Q: How does a binder grip a surface where greasy, partly aromatic side chains sit right beside a run of acidic ones?

A: It has to cover the nonpolar parts while leaving the carboxylates with polar partners or water. That is the problem posed by this site on a DUF6894 family protein from Microvirga massiliensis, and the binder here is a nanobody. All structures and outcomes are computed predictions, with no experiment behind them.

Q: These are the sequences, each numbered straight along its chain rather than by an antibody scheme.

Target: MARYFFHLFGGPDVILDEDGIEIGDFEEARTEVKRTIGQLQCEDPAEASKWKGWNLEVVDRFGKVALSISLDEKPERLHSARPQL

Starting nanobody: QVQLVESGGGLVQAGGSLRLSCAASRRISSSSTMAWFRQAPGKEREFVAKILWSIGSTTYGDSVKGRFTISRDKGKNTVYLQMDSLKPEDTAVYYCAAGHWLLFLLGDLGGLYWGQGTQVTVSS

Computed backbone of the complex, before any changes:
Amino acid sequence: MARYFFHLFGGPDVILDEDGIEIGDFEEARTEVKRTIGQLQCEDPAEASKWKGWNLEVVDRFGKVALSISLDEKPERLHSARPQL
Amino acid sequence: QVQLVESGGGLVQAGGSLRLSCAASRRISSSSTMAWFRQAPGKEREFVAKILWSIGSTTYGDSVKGRFTISRDKGKNTVYLQMDSLKPEDTAVYYCAAGHWLLFLLGDLGGLYWGQGTQVTVSS
Repeated sequence: MARYFFHLFGGPDVILDEDGIEIGDFEEARTEVKRTIGQLQCEDPAEASKWKGWNLEVVDRFGKVALSISLDEKPERLHSARPQL
Repeated sequence: QVQLVESGGGLVQAGGSLRLSCAASRRISSSSTMAWFRQAPGKEREFVAKILWSIGSTTYGDSVKGRFTISRDKGKNTVYLQMDSLKPEDTAVYYCAAGHWLLFLLGDLGGLYWGQGTQVTVSS
């Protein structure tokens, strides 16, 4: 288990993750986050529009960037998913 | 450990309005989202609205968009749901939820803190 911090950057707006999340398998979490972001454009366009111009940066407890991804990235394929929030 | 307490539910005629409140027992962190869900008898729990605690960005379910408004008061650690133009279809137990914004993005409802719910009944 390691603690990771999920920061959101939307131009002038910043949402810093002050608490972080304990993650047992970061590669699994990375895959799930990417899948969910890709599905957002297809399954919930209204929610997707709220995140236009936003980026996610995930850092470990040492400040090393573990994942950097745009939240408005369009998916290359549609994937059936469980109900989303 | 946070406790969420909903209030403001009740019986109202169609076309009427109600305002729900949900108070948190502790300070809500800047990485949090607070949300409302509802569950009618025999149906699955349905997303109603959410608000990013830090910047106040809001998102609504399609069935309530334009009729419901979520807001928050950071000083009171409280989120509100203003429900206007109520329909019989809005009858449900309304639940307050809170957690890290990522849990909402991933759809991990089991990782959220939940209130006990408040009944809203809209008569025709």

How does the nanobody sit at first?

A: Its CDR1 hydrogen-bonds to the target's acidic loop at Leu16, Asp17 and Asp19. CDR2 lies against the target's Ile15, Trp51 and Trp54. CDR3 covers the target's strand residues Phe6, Leu8 and Leu56 and reaches the helix carrying Glu32, Val33 and Thr36. Every swap is in the nanobody, and each mutant is compared with the best so far, the working design.

Q: Would you expect Ser30 to Asp in CDR1, with Leu106 to Arg in CDR3, to help it engage the target?

A: Yes, predicted binding improves, and both swaps enter the working design. Leu106 lies against the target's Glu32 and Val33, whereas arginine forms a salt bridge with Glu32 and rests on Thr36. Asp30 gives up serine's hydrogen bond to the target's Leu16 backbone and brings a like charge near Glu18. The salt bridge looks the likelier benefit, but the swaps come together, so neither can take the credit.

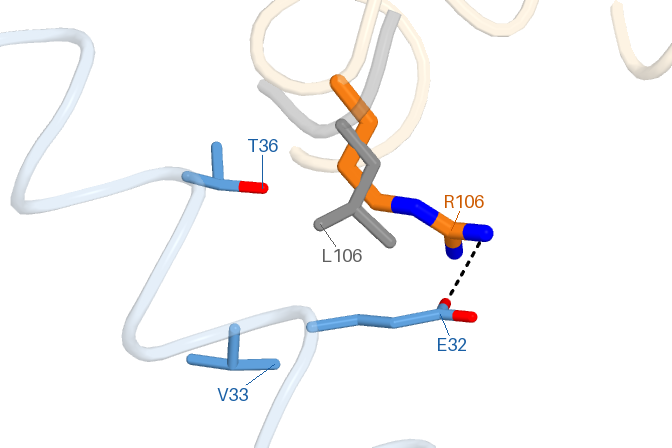
Leu106 to Arg beside the target's Glu32, Val33 and Thr36, with the old side chain gray, the new one orange and target residues blue. These views use one predicted model apiece and draw its polar contacts as dashes; a bond that most other predictions lack is treated as absent in the text.

Q: Ser31 to Leu in CDR1: keep or toss?

A: Toss; predicted binding is far worse. Ser31 nestles against the target's Asp17 and hydrogen-bonds to it, while the leucine mutant has no reliable placement. A larger side chain with no hydroxyl probably suits this acidic loop poorly.

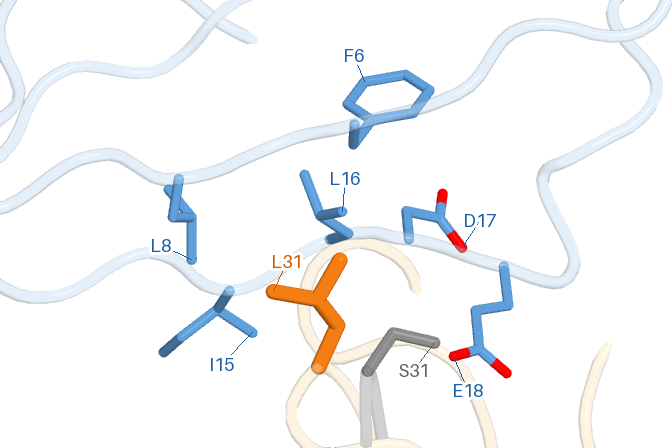
Ser31 to Leu near the target's Leu16, Asp17 and Glu18.

Q: Where does Leu105 to Pro, in CDR3, stand against the working design?

A: Behind it in predicted binding. Leu105 touches Leu40 on the target's helix, but proline makes no lasting contact. The nanobody shifts, and its Lys50 loses a salt bridge to the target's Glu47. Proline's short reach and constrained backbone may both matter.

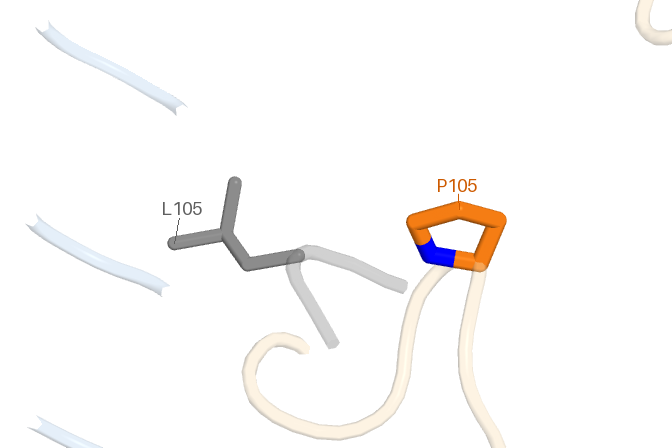
Leu105 to Pro, with the old binder laid onto the new pose and no target residue near enough to draw.

Q: Should Ile55 to Phe in CDR2, with Trp101 to Phe in CDR3, help engagement?

A: No, the pair is predicted to hinder it badly. Ile55 normally meets the target's Ile15 and Trp54, and Trp101 covers the target's Leu8 and Leu56. With both swapped, no convincing complex emerges. Each alters the shape of a nonpolar contact, and the blame cannot be divided.

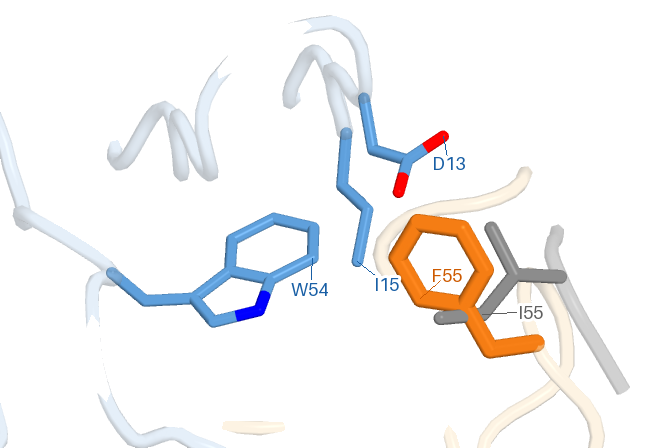
Ile55 to Phe near the target's Asp13, Ile15 and Trp54.

Q: Is Leu105 to Arg one to keep or toss?

A: Toss; modelled binding worsens. Arginine trades the contact with the target's Leu40 for a hydrogen bond to Gln39. The pose moves, and the nanobody's Trp101 leaves the target's Leu56. The polar bond apparently fails to repay the lost packing.

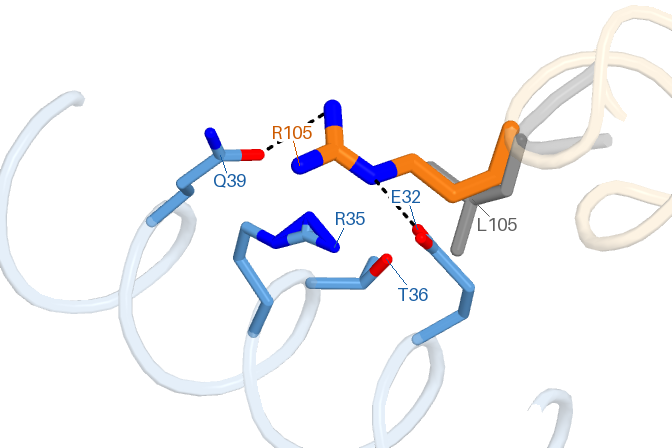
Leu105 to Arg near the target's Arg35, Thr36 and Gln39, with the old binder laid onto the new pose.

Q: How does Leu102 to Val, in CDR3, compare?

A: It falls behind in predicted binding. Valine keeps leucine's contact with the target's Phe6 and adds Ile21, but the nanobody's Lys50 and Arg106 lose their holds on the target's Glu47 and Thr36. Other contacts appear too, so the cause is unclear; a shorter side chain may seat the loop differently.

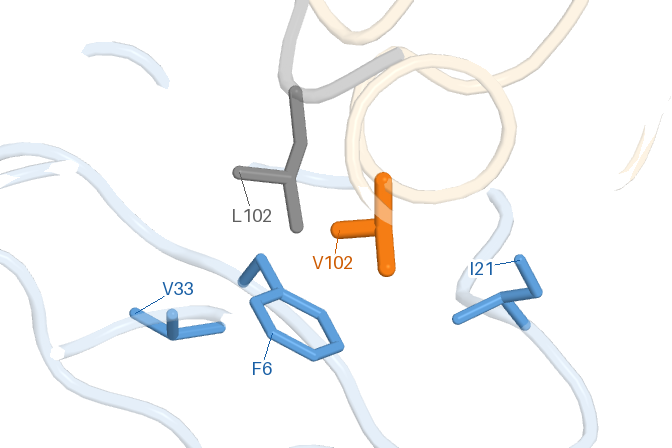
Leu102 to Val among the target's Phe6, Ile21 and Val33.

Q: Would you expect Leu52 to Thr, in CDR2, to help?

A: No, it should hinder engagement severely. Leu52 spans the target's Ile15 and Trp51, and with threonine the prediction finds no dependable pose. Shorter and more polar, threonine presumably cannot cover that greasy pair.

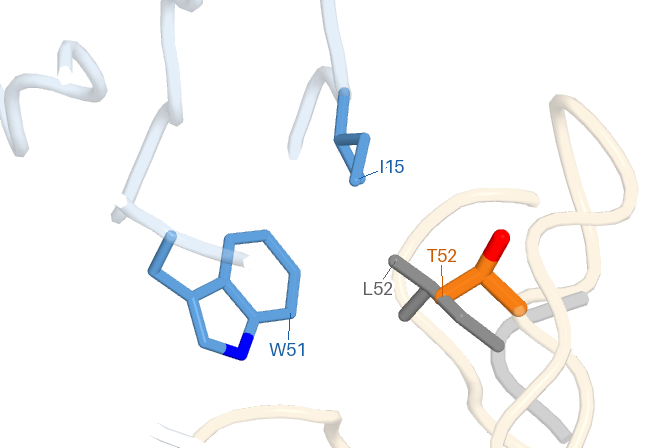
Leu52 to Thr beside the target's Ile15 and Trp51.

Q: Keep or toss Ile55 to Leu?

A: Toss; computed binding declines. Leucine retains isoleucine's contacts with the target's Ile15 and Trp54 and even adds Trp51. The contacts do not explain the decline, though the position of the side chain's branch may matter.

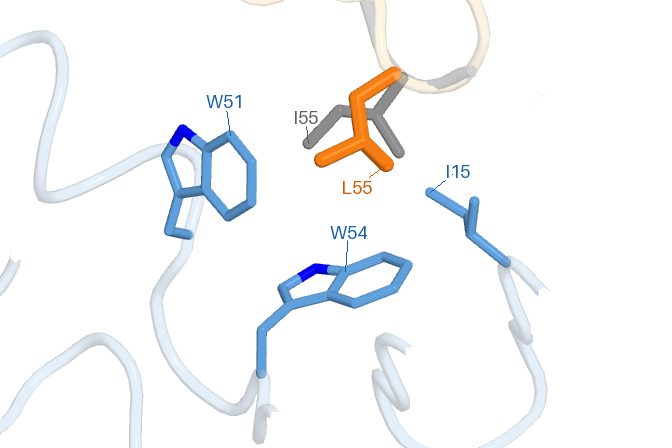
Ile55 to Leu near the target's Ile15, Trp51 and Trp54, with the old binder laid onto the new pose.

Q: Where does Ser31 to Thr land?

A: Far behind in predicted binding. Serine's bond to the target's Asp17 gives way to a complex too uncertain to read. Threonine keeps the hydroxyl, so its extra methyl group may be hard to accommodate.

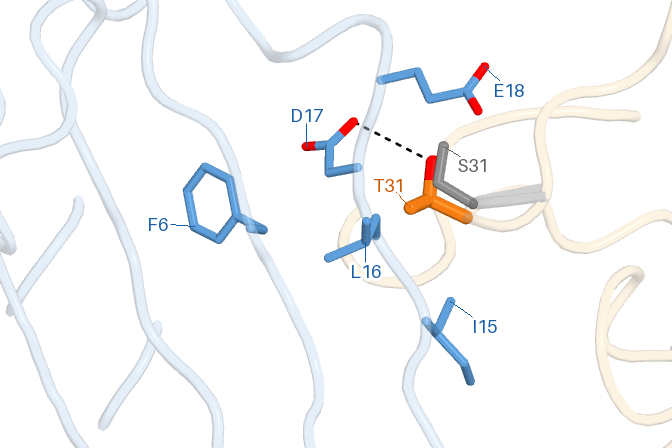
Ser31 to Thr near the target's Leu16, Asp17 and Glu18.

Q: Would Leu105 to Met help the nanobody engage?

A: Yes, it is predicted to help, and Met105 joins the working design. Where leucine touches only the target's Leu40, methionine reaches Thr36, Leu40 and Trp51. A long, flexible, nonpolar chain seems to suit this patch better than proline or arginine does. The nanobody's Ser29 also settles against the target's Glu18.

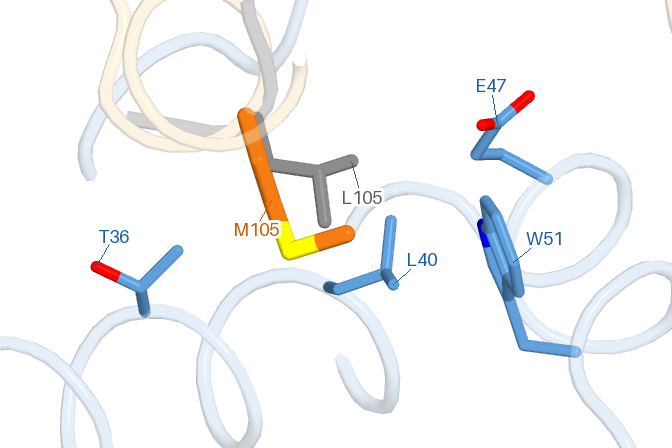
Leu105 to Met among the target's Thr36, Leu40 and Trp51.

Q: Asp30 to Asn: keep or toss?

A: Toss; predicted binding drops sharply. Asp30 only grazes the target's Ile15, Leu16 and Glu18. Asparagine removes the charge and hydrogen-bonds to Glu18, which sounds attractive, but the neighboring Ser29 loses its contacts with the target's Glu18 and Asp19. The new bond may come at the expense of CDR1's arrangement.

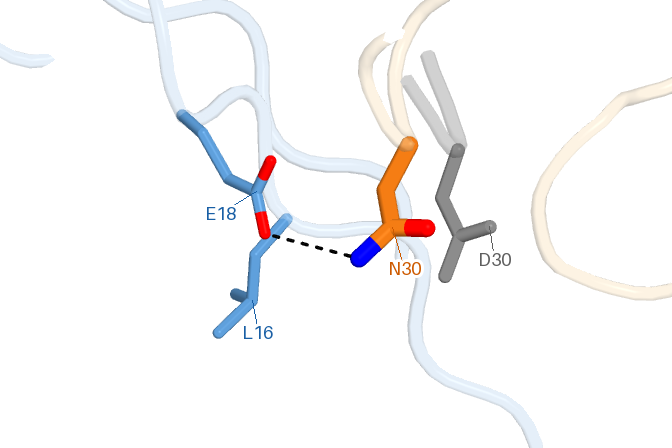
Asp30 to Asn beside the target's Leu16 and Glu18.

Q: Where does Arg106 to Ile stand?

A: Behind the working design, by prediction. Arginine at this stage rests on the target's Thr36 without a steady salt bridge. Isoleucine touches both Thr36 and Glu32, but the nanobody's Met105 slips off the target's Leu40. That loss may matter, as may removing a positive charge near a glutamate.

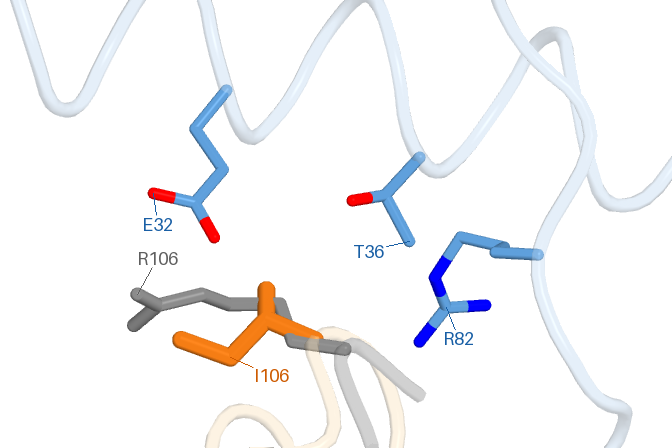
Arg106 to Ile near the target's Glu32 and Thr36.

Q: Would you expect Ile55 to Leu, with Ser57 to Ile, to help in CDR2?

A: No, modelled engagement is much poorer. Leu55 keeps the target's Ile15 and Trp54, and Ile57 meets the target's Lys50 where serine has no regular partner. Meanwhile the nanobody's Met105 loses the target's Leu40 and Trp51. Leu55 alone is unfavorable in an earlier design, so Ile57 cannot be assigned the whole loss.

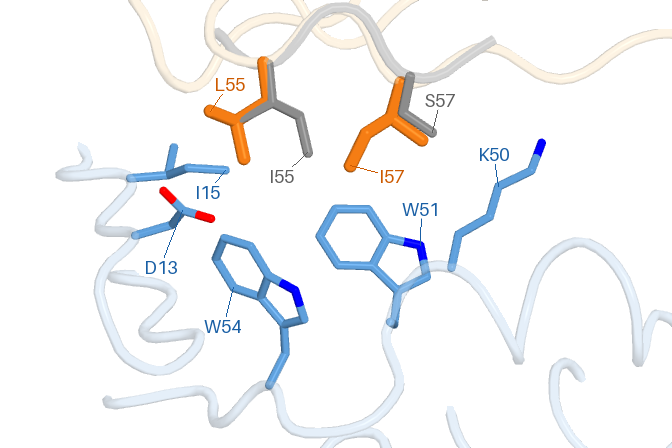
Ile55 to Leu and Ser57 to Ile near the target's Ile15, Lys50, Trp51 and Trp54.

Q: Keep or toss Asp30 to Trp together with Arg106 to Gln?

A: Toss; the predicted loss is large. Asp30's light touch on the target's acidic loop and Arg106's contact with the target's Thr36 give way to no credible pose. Either the added bulk or the missing positive charge could be responsible.

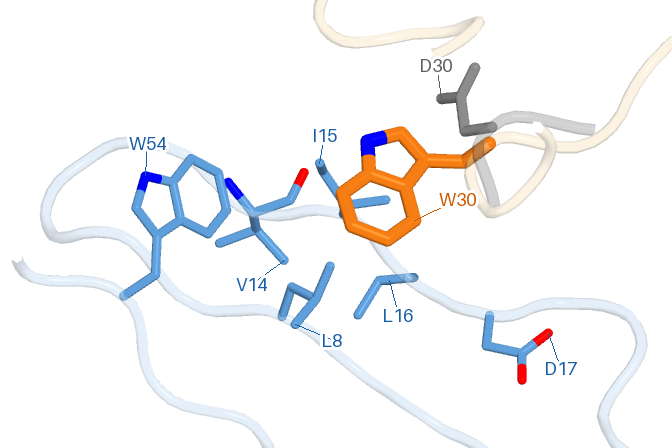
Asp30 to Trp near the target's Ile15, Leu16 and Asp17, with the mutant laid onto the earlier design's pose.

Q: How does Leu102 to Phe compare with the working design?

A: It is far ahead in predicted binding, and Phe102 is carried forward. Leucine touches only the target's Phe6, while the ring reaches Phe6, Ile21, Glu32, Val33 and Thr36. It probably fills a space between strands and helix that leucine and valine leave partly empty. The nanobody's Ser31 also gains a hydrogen bond to the target's Asp19, and its Trp101 meets the target's Phe6.

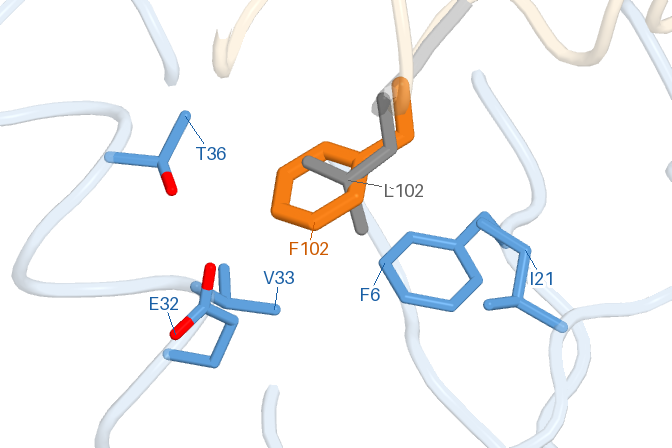
Leu102 to Phe among the target's Phe6, Ile21, Glu32, Val33 and Thr36.

Q: With Phe102 in place, should Ser31 to Thr help?

A: No, it is expected to hinder engagement, though this time a pose holds. Serine bonds to the target's Asp17 and Asp19, and threonine keeps only Asp17. The nanobody's Ser29 also loses the target's Glu18. Again, the fit seems to favor the smaller side chain.

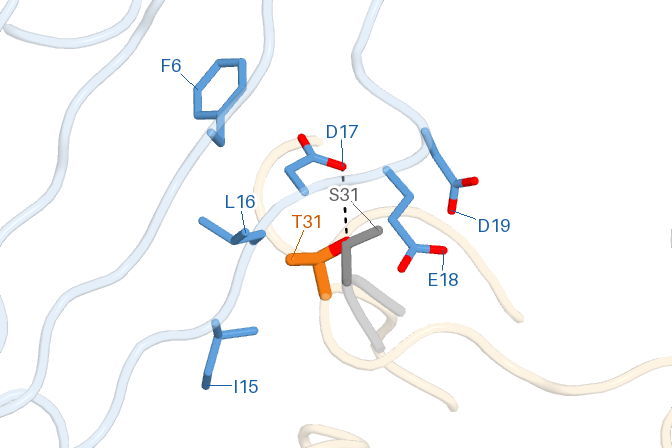
Ser31 to Thr near the target's Asp17, Glu18 and Asp19.

Q: Leu52 to Glu: keep or toss?

A: Toss; computed binding weakens. Glutamate still touches the target's Trp51 but loses Ile15 and puts a negative charge near Glu47. The nanobody's Ile55 also leaves the target's Ile15 and Trp54. Like the threonine result, this suggests that position 52 needs a nonpolar side chain.

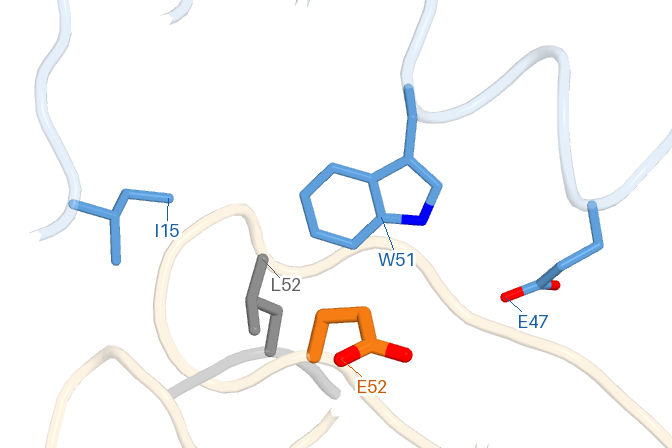
Leu52 to Glu near the target's Ile15, Glu47 and Trp51.

Q: Where does Ser54 to Gln, in CDR2, stand?

A: About level in predicted binding, so serine stays. Both side chains rest on the target's Ile15. The nanobody's Ile55 gains the target's Asp13 while its Ser31 loses the bond to Asp19, changes that may roughly cancel.

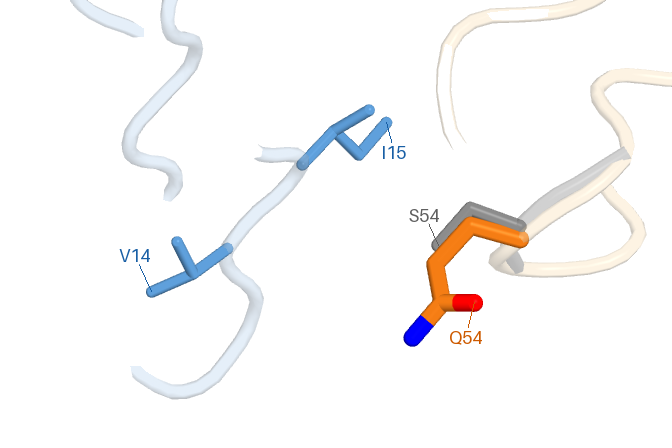
Ser54 to Gln beside the target's Val14 and Ile15.

Q: Which design comes out best overall?

A: The one combining Asp30, Phe102, Met105 and Arg106. Its predicted binding is far better than the starting nanobody's, and its interface is modelled with confidence.

Final nanobody: QVQLVESGGGLVQAGGSLRLSCAASRRISDSSTMAWFRQAPGKEREFVAKILWSIGSTTYGDSVKGRFTISRDKGKNTVYLQMDSLKPEDTAVYYCAAGHWFLFMRGDLGGLYWGQGTQVTVSS

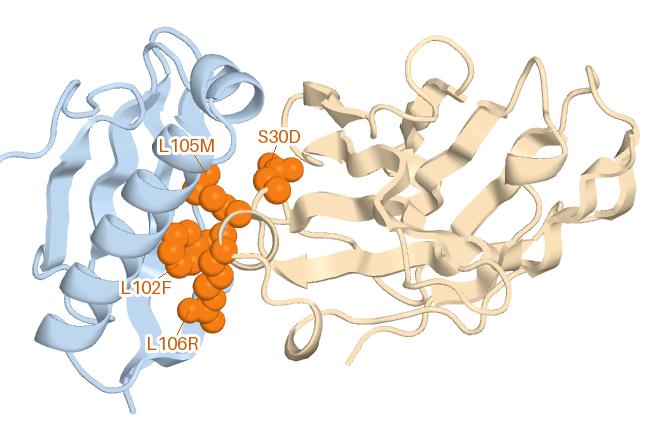
The whole final complex, with the target pale blue, the binder pale orange and the side chains that differ from the start as orange spheres.

Q: What does this target want from a binder?

A: The predictions favor a nonpolar core with polar partners around it. In CDR3, they favor an aromatic ring at 102 between the target's Phe6 and helix, and flexible methionine at 105 across the target's Thr36, Leu40 and Trp51. Arginine at 106 pairs with the target's Glu32. The nanobody's His100 and Trp101 also cover the target's strands, though neither is swapped alone.

In CDR2, the predictions favor leucine at 52 and isoleucine at 55 against the target's Ile15 and tryptophans, while the nanobody's Lys50 pairs with the target's Glu47. Position 54 accepts serine or glutamine. In CDR1, they favor a small hydroxyl at 31 for the target's Asp17 and Asp19, and aspartate over asparagine at 30.

They argue against added bulk at 31, polar side chains at 52, valine at 102, and proline or arginine at 105. They also warn against judging a swap by its own new contacts, since several mutants gain one locally while losing others elsewhere.